# Mutating a minibinder against a PadR family regulator

The target is a PadR family transcriptional regulator from Bacillota.

Target sequence: MPESHERMALTEAVFYILLTLKKPLHGYGIMQKVSEMSGDSVQLGSGTLYGAINTLLNKGWIKIHRQEGTSRKKKEYIITDEGLHIAHQELRRLQHLTTLGEDILGGKDND

Starting binder: SEEEEEAVLRIYEEMLRFVKDNPKLRKYVEEKYEELRREGGGPPSKEDMMDLFDKVMDIALEIRKEEERRRRRRRRRRRRRRR

All structures and binding outcomes here come from computation, and none is measured.

## 1. Binder positions 51 and 58

Judge aspartate 51 to asparagine with aspartate 58 to threonine: does predicted binding drop? Yes, it drops, so the starting design remains the reference. Both mutations remove negative charge near target lysines, a plausible cost. Position 51 trades a salt bridge with target Lys74 for a hydrogen bond to His26, position 58 hydrogen-bonds to target Lys75 instead of Tyr77, and the pose shifts.

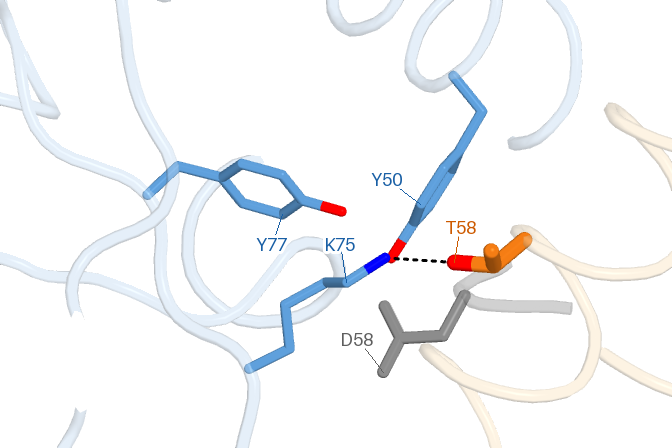
Aspartate 58 to threonine, with the old side chain gray, the new one orange, and target Tyr50, Lys75 and Tyr77 blue. Throughout, dashed lines are the polar contacts of just the one model drawn; a bond that most other predictions lack is treated as absent in the text.

## 2. Binder positions 46, 53 and 58

With lysine 46 to arginine, phenylalanine 53 to leucine and aspartate 58 to glutamate, is modelled binding tightened or loosened? Greatly loosened, by the look of it. No reliable pose emerges. Leucine may underfill the space Phe53 occupies against target Tyr28, Met31 and Ser46, but any of these mutations could be responsible.

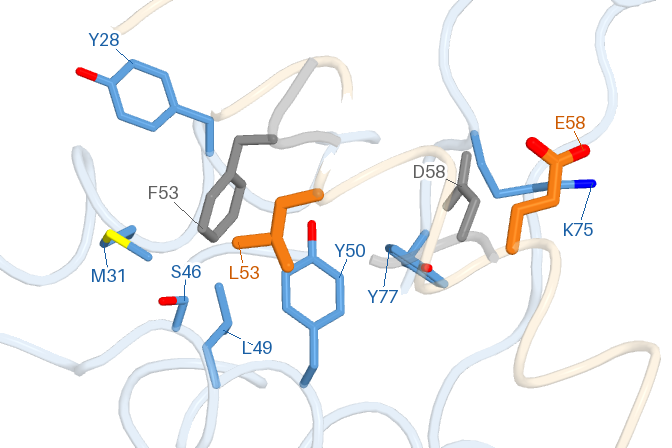
Phenylalanine 53 to leucine and aspartate 58 to glutamate, with target Tyr28, Met31, Lys75 and Tyr77.

## 3. Binder positions 54, 58 and 68

Is the predicted effect of aspartate 54 to leucine, aspartate 58 to proline and glutamate 68 to leucine beneficial, detrimental or neutral? Strongly detrimental, with no dependable pose. Asp54 normally hydrogen-bonds to target His26 and the backbone of Gly27 and Tyr28, and forms a salt bridge with Lys74. Leucine's side chain can do none of this, and proline may also disrupt the binder's third helix.

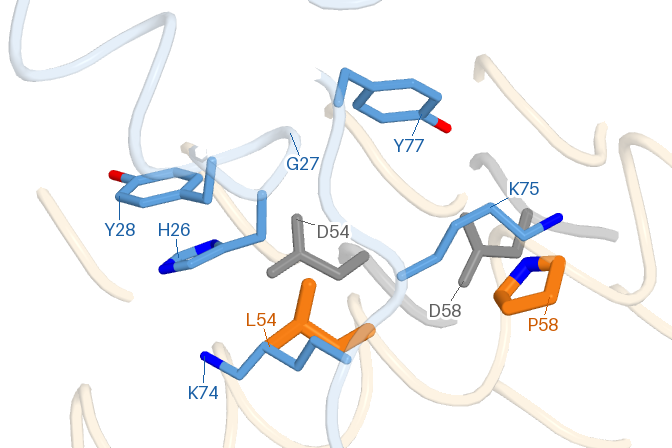
Aspartate 54 to leucine and aspartate 58 to proline, overlaid on the earlier pose with target His26, Tyr28, Lys74 and Tyr77.

## 4. Binder positions 14 and 53

Would we regret ordering glutamate 14 to threonine with phenylalanine 53 to tryptophan? Probably; predicted binding gets much worse, and the complex cannot be modelled with confidence. Threonine may be too short to reproduce Glu14's hydrogen bonds to target Ser46, and tryptophan too bulky for Phe53's place.

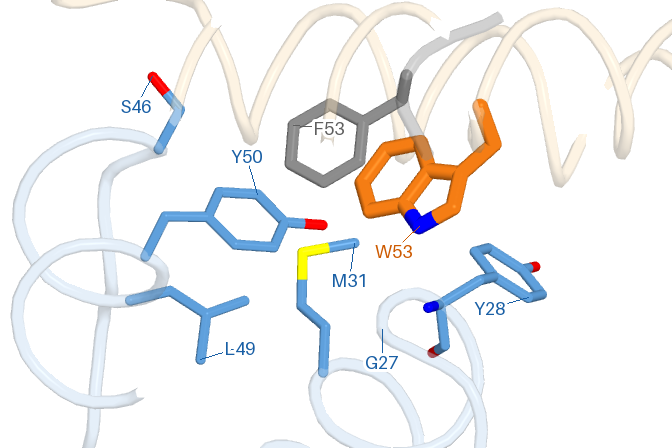
Phenylalanine 53 to tryptophan, with target Tyr28, Met31 and Ser46.

## 5. Binder position 46

Is the lysine 46 to tyrosine variant predicted to be the better binder? No, it is predicted far worse and lacks a trustworthy pose. Lys46 only grazes target Gln32, so the contacts do not explain this.

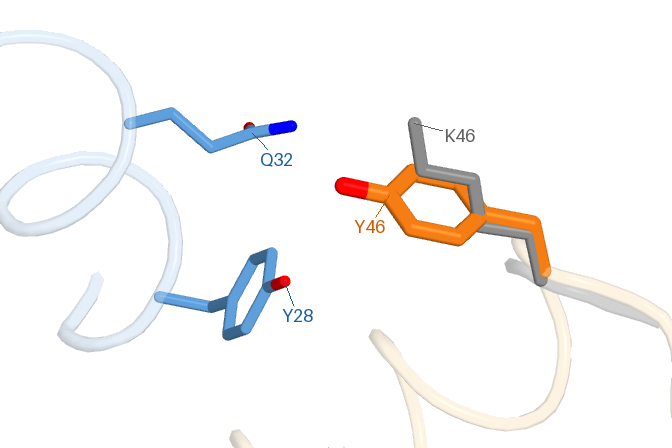
Lysine 46 to tyrosine, overlaid on the earlier pose with target Tyr28 and Gln32.

## 6. Binder positions 60 and 81

Consider alanine 60 to lysine with arginine 81 to lysine: does predicted binding drop? No, it climbs, and this variant becomes the reference. Lys60 keeps alanine's packing against target Tyr50 and adds a backbone hydrogen bond to it, while binder Met57 now reaches target Tyr77. Position 81 makes no lasting contact either way, so Lys60 is the likelier contributor, though it is not tested alone.

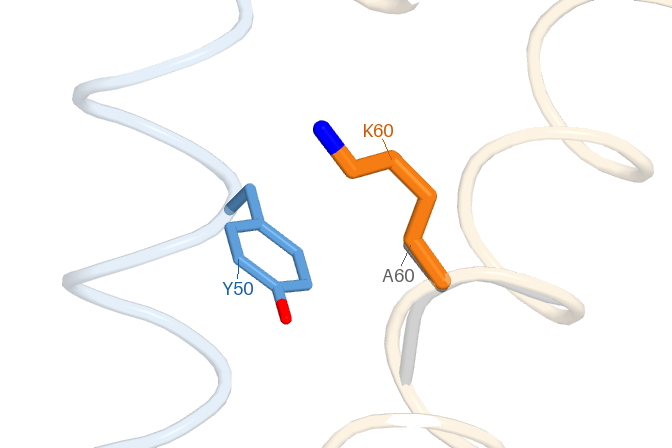
Alanine 60 to lysine, with target Tyr50.

## 7. Binder positions 14, 61 and 64

Do glutamate 14 to glutamine, leucine 61 to methionine and arginine 64 to asparagine tighten or loosen modelled binding? They appear to loosen it. Gln14 hydrogen-bonds to target Tyr28 instead of Ser46. Met61 holds target Tyr50 and Ile53 but loses Asn54, and the shorter Asn64 only brushes Tyr50 and Asn54, where arginine packs. These losses may add up.

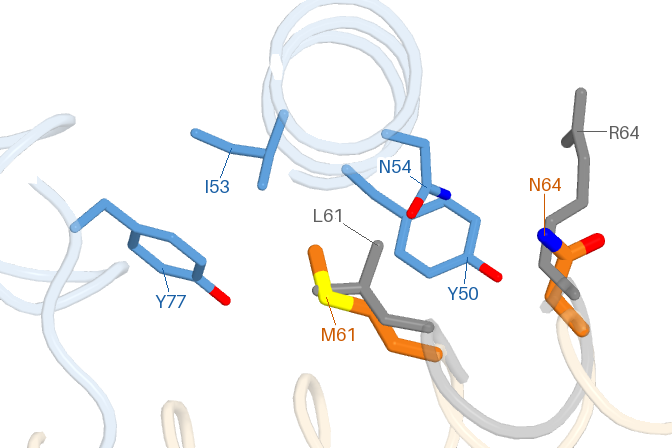
Leucine 61 to methionine and arginine 64 to asparagine, with target Tyr50, Ile53 and Asn54.

## 8. Binder positions 51, 62 and 68

Which word fits aspartate 51 to proline, glutamate 62 to aspartate and glutamate 68 to asparagine: beneficial, detrimental or neutral? Severely detrimental, in the prediction. Asp62 gains a salt bridge with target Lys75, but binder Asp58 loses its own. Position 51 gives up its bridge to target Lys74, and position 68 its hydrogen bond to target Asn54. Proline may again strain the helix.

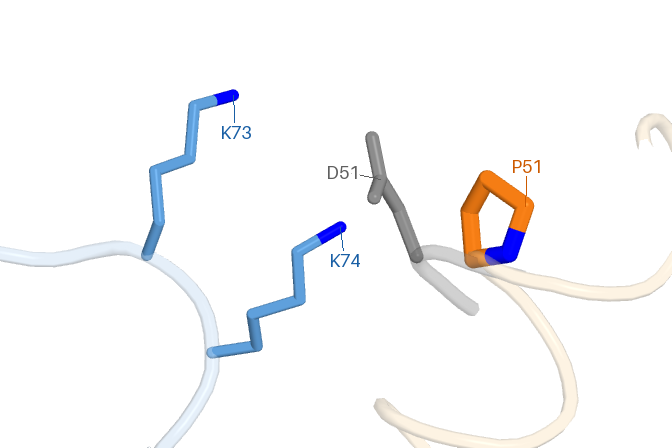
Aspartate 51 to proline, with target Lys73 and Lys74.

## 9. Binder position 57

Would we regret ordering methionine 57 to leucine? No, it improves predicted binding and gives us a new reference. Methionine touches target Leu49, Tyr50 and Tyr77, whereas leucine here keeps only Tyr50, and binder Lys60 loses its backbone hydrogen bond. The contacts therefore do not explain the gain; perhaps the less flexible leucine settles more easily into place.

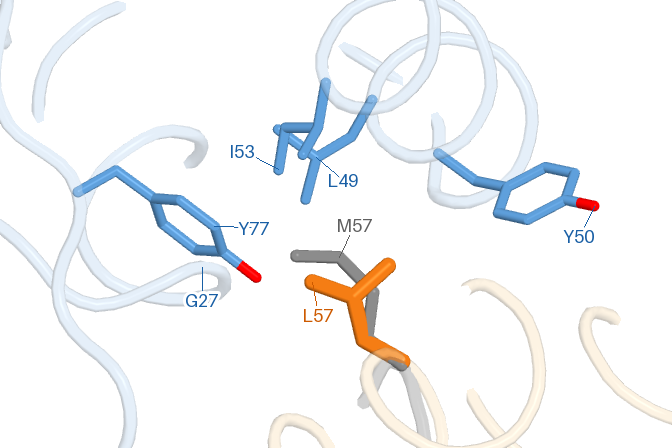
Methionine 57 to leucine, with target Leu49, Tyr50 and Tyr77.

## 10. Binder positions 51, 57 and 61

Do aspartate 51 to tryptophan, leucine 57 to tryptophan and leucine 61 to lysine give a better predicted binder? No, a far worse one, without a credible pose. The acid that pairs with target Lys74 is gone, and bulk and charge replace the leucines resting against target Tyr50. Each is a plausible culprit.

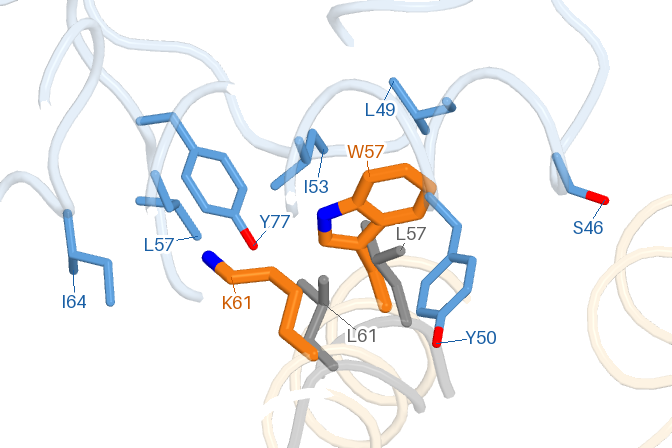
Leucine 57 to tryptophan and leucine 61 to lysine, overlaid on the earlier pose with target Leu49, Tyr50 and Ile53.

## 11. Binder position 46

Judge lysine 46 to leucine: does predicted binding fall? Yes, it falls. A glancing contact with target Gln32 becomes an equally faint one with Tyr28, which explains little. Since tyrosine also fares poorly here, lysine's charge may matter.

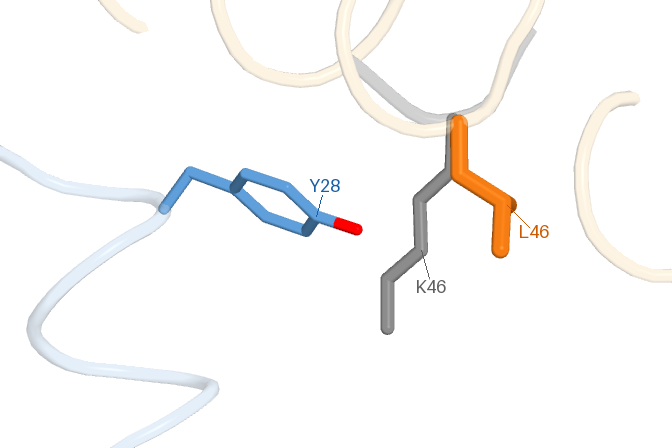
Lysine 46 to leucine beside target Tyr28, with the old binder overlaid on the new pose.

## 12. Binder positions 2 and 50

With glutamate 2 to alanine and methionine 50 to lysine, is modelled binding tightened or loosened? Seemingly neither, so the reference stands. Position 2 has no stable target contact, and Lys50 lies against target Tyr28 as methionine does, presumably using its hydrocarbon stem.

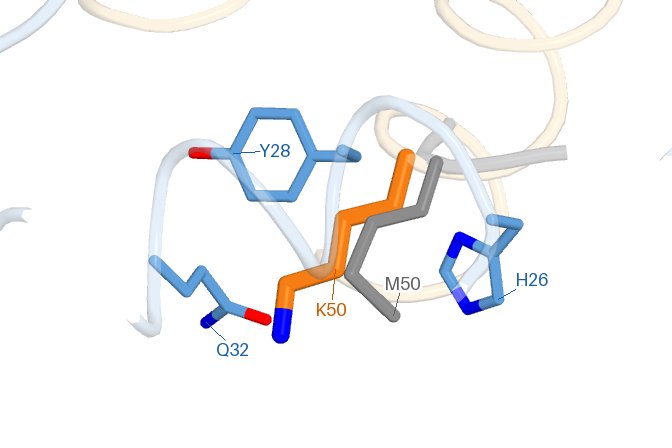
Methionine 50 to lysine, with target His26, Tyr28 and Gln32.

## 13. Binder positions 60 and 61

Is lysine 60 to isoleucine with leucine 61 to serine predicted to be beneficial, detrimental or neutral? Heavily detrimental. Both positions lose their hold on target Tyr50, and position 61 also leaves Ile53 and Asn54. Small, polar serine seems a poor cover for this largely hydrophobic patch, though isoleucine may share the blame.

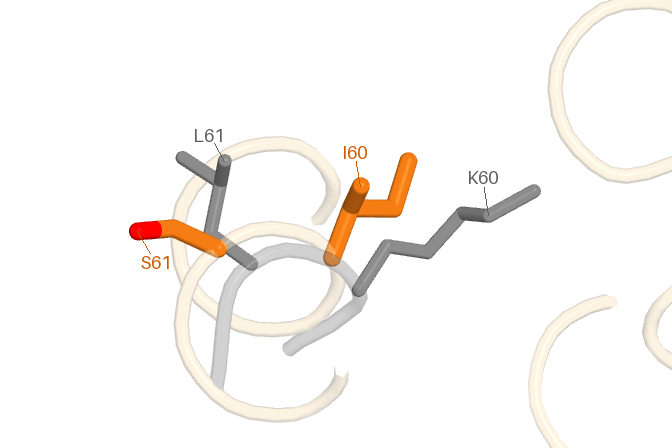
Lysine 60 to isoleucine and leucine 61 to serine, with the old binder overlaid on the new pose and no target residue near enough to draw.

## 14. Binder position 57

Is leucine 57 to tyrosine an order we would regret? Probably; predicted binding gets worse. The ring keeps target Tyr50 and adds Gly51 and Asn54, but the pose shifts, parting binder Phe18 from target Tyr50 and binder Asp58 from target Lys75. The larger side chain seems to gain contacts at its neighbors' expense.

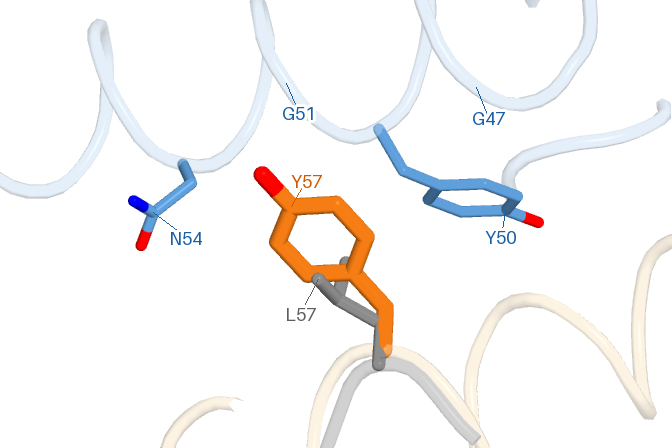
Leucine 57 to tyrosine beside target Tyr50, Gly51 and Asn54, with the old binder overlaid on the new pose.

## 15. Binder positions 18, 59 and 62

Do phenylalanine 18 to leucine, isoleucine 59 to arginine and glutamate 62 to aspartate give the better binder? Yes, it is predicted better and becomes the reference. Leu18 preserves the packing against target Ser46 and Tyr50, Asp62 retains the salt bridge with target Lys75, and position 59 still makes no consistent contact. Binder Glu14 and Asp58 gain hydrogen bonds with target Ser46 and Lys75 respectively, and binder Asp54 now nestles against target Lys74. This suggests a closer fit, but no single mutation can be credited.

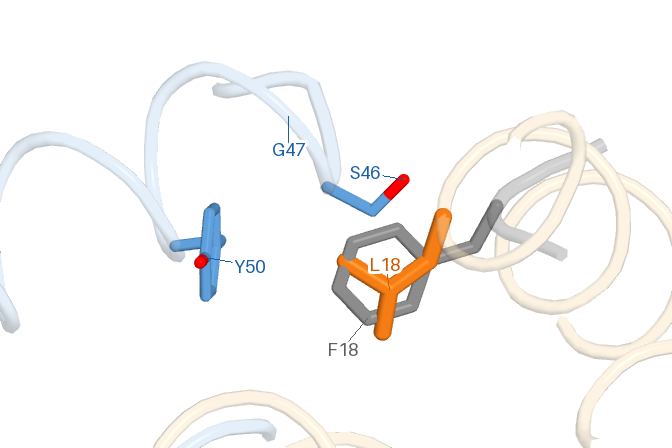
Phenylalanine 18 to leucine, with target Ser46, Gly47 and Tyr50.

## 16. Binder positions 18 and 46

Take leucine 18 to glutamine with lysine 46 to alanine: does predicted binding drop? Yes, steeply, and the binder adopts a different pose. Polar Gln18 loses leucine's packing against target Ser46 and Tyr50, while Ala46 rests on target Tyr28. Position 46 is already sensitive on its own, so either mutation could be the cause.

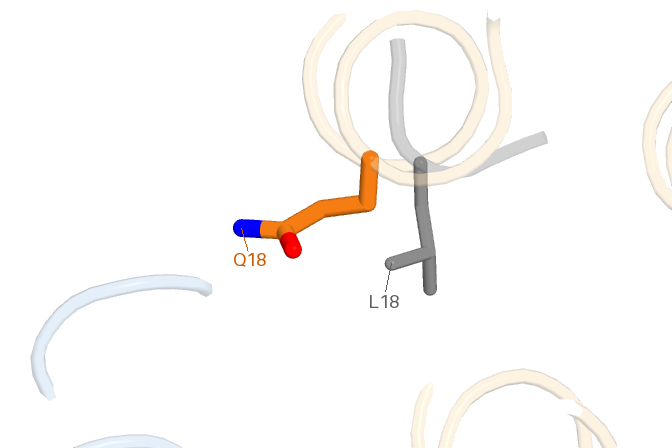
Leucine 18 to glutamine, with the old binder overlaid on the new pose and no target residue near enough to draw.

## What this target wants from a binder

The best design comes from step 15 and carries Leu18, Leu57, Arg59, Lys60, Asp62 and Lys81. It is predicted to bind far better than the start, with a confidently modelled interface.

Final binder: SEEEEEAVLRIYEEMLRLVKDNPKLRKYVEEKYEELRREGGGPPSKEDMMDLFDKVLDRKLDIRKEEERRRRRRRRRRRRKRR

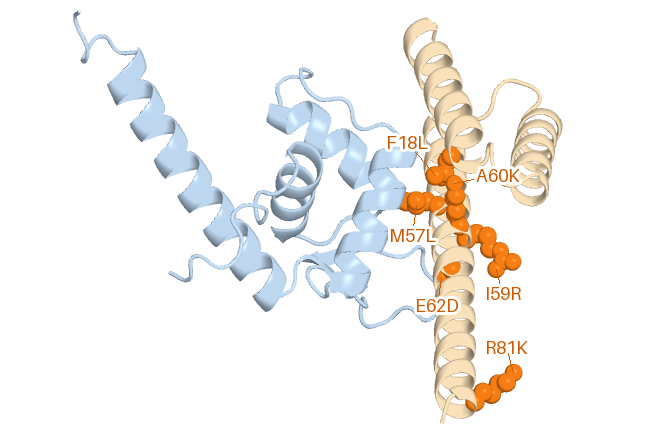
The final complex, with the target pale blue, the binder pale orange and side chains that differ from the start as orange spheres.

The predictions favor medium-sized hydrophobic side chains around target Tyr50: leucines at binder positions 18, 57 and 61, flanked by long Lys60 and Arg64. Target Tyr28 is covered by binder Ile11, Phe53 and Met50, although lysine appears acceptable at position 50.

They also favor acids at the polar sites. Binder Asp51, Asp54, Asp58 and Asp62 face target Lys74 and Lys75, with Asp54 also securing target His26 and the backbone beside it. Binder Glu14 hydrogen-bonds to target Ser46.

In the binder, the predictions argue against tyrosine at position 57 and against replacing Lys46, despite its slight contact. From combined mutations, they more tentatively discourage neutralizing those acids, putting proline in the third helix, resizing Phe53, or placing polar side chains at positions 18 and 61.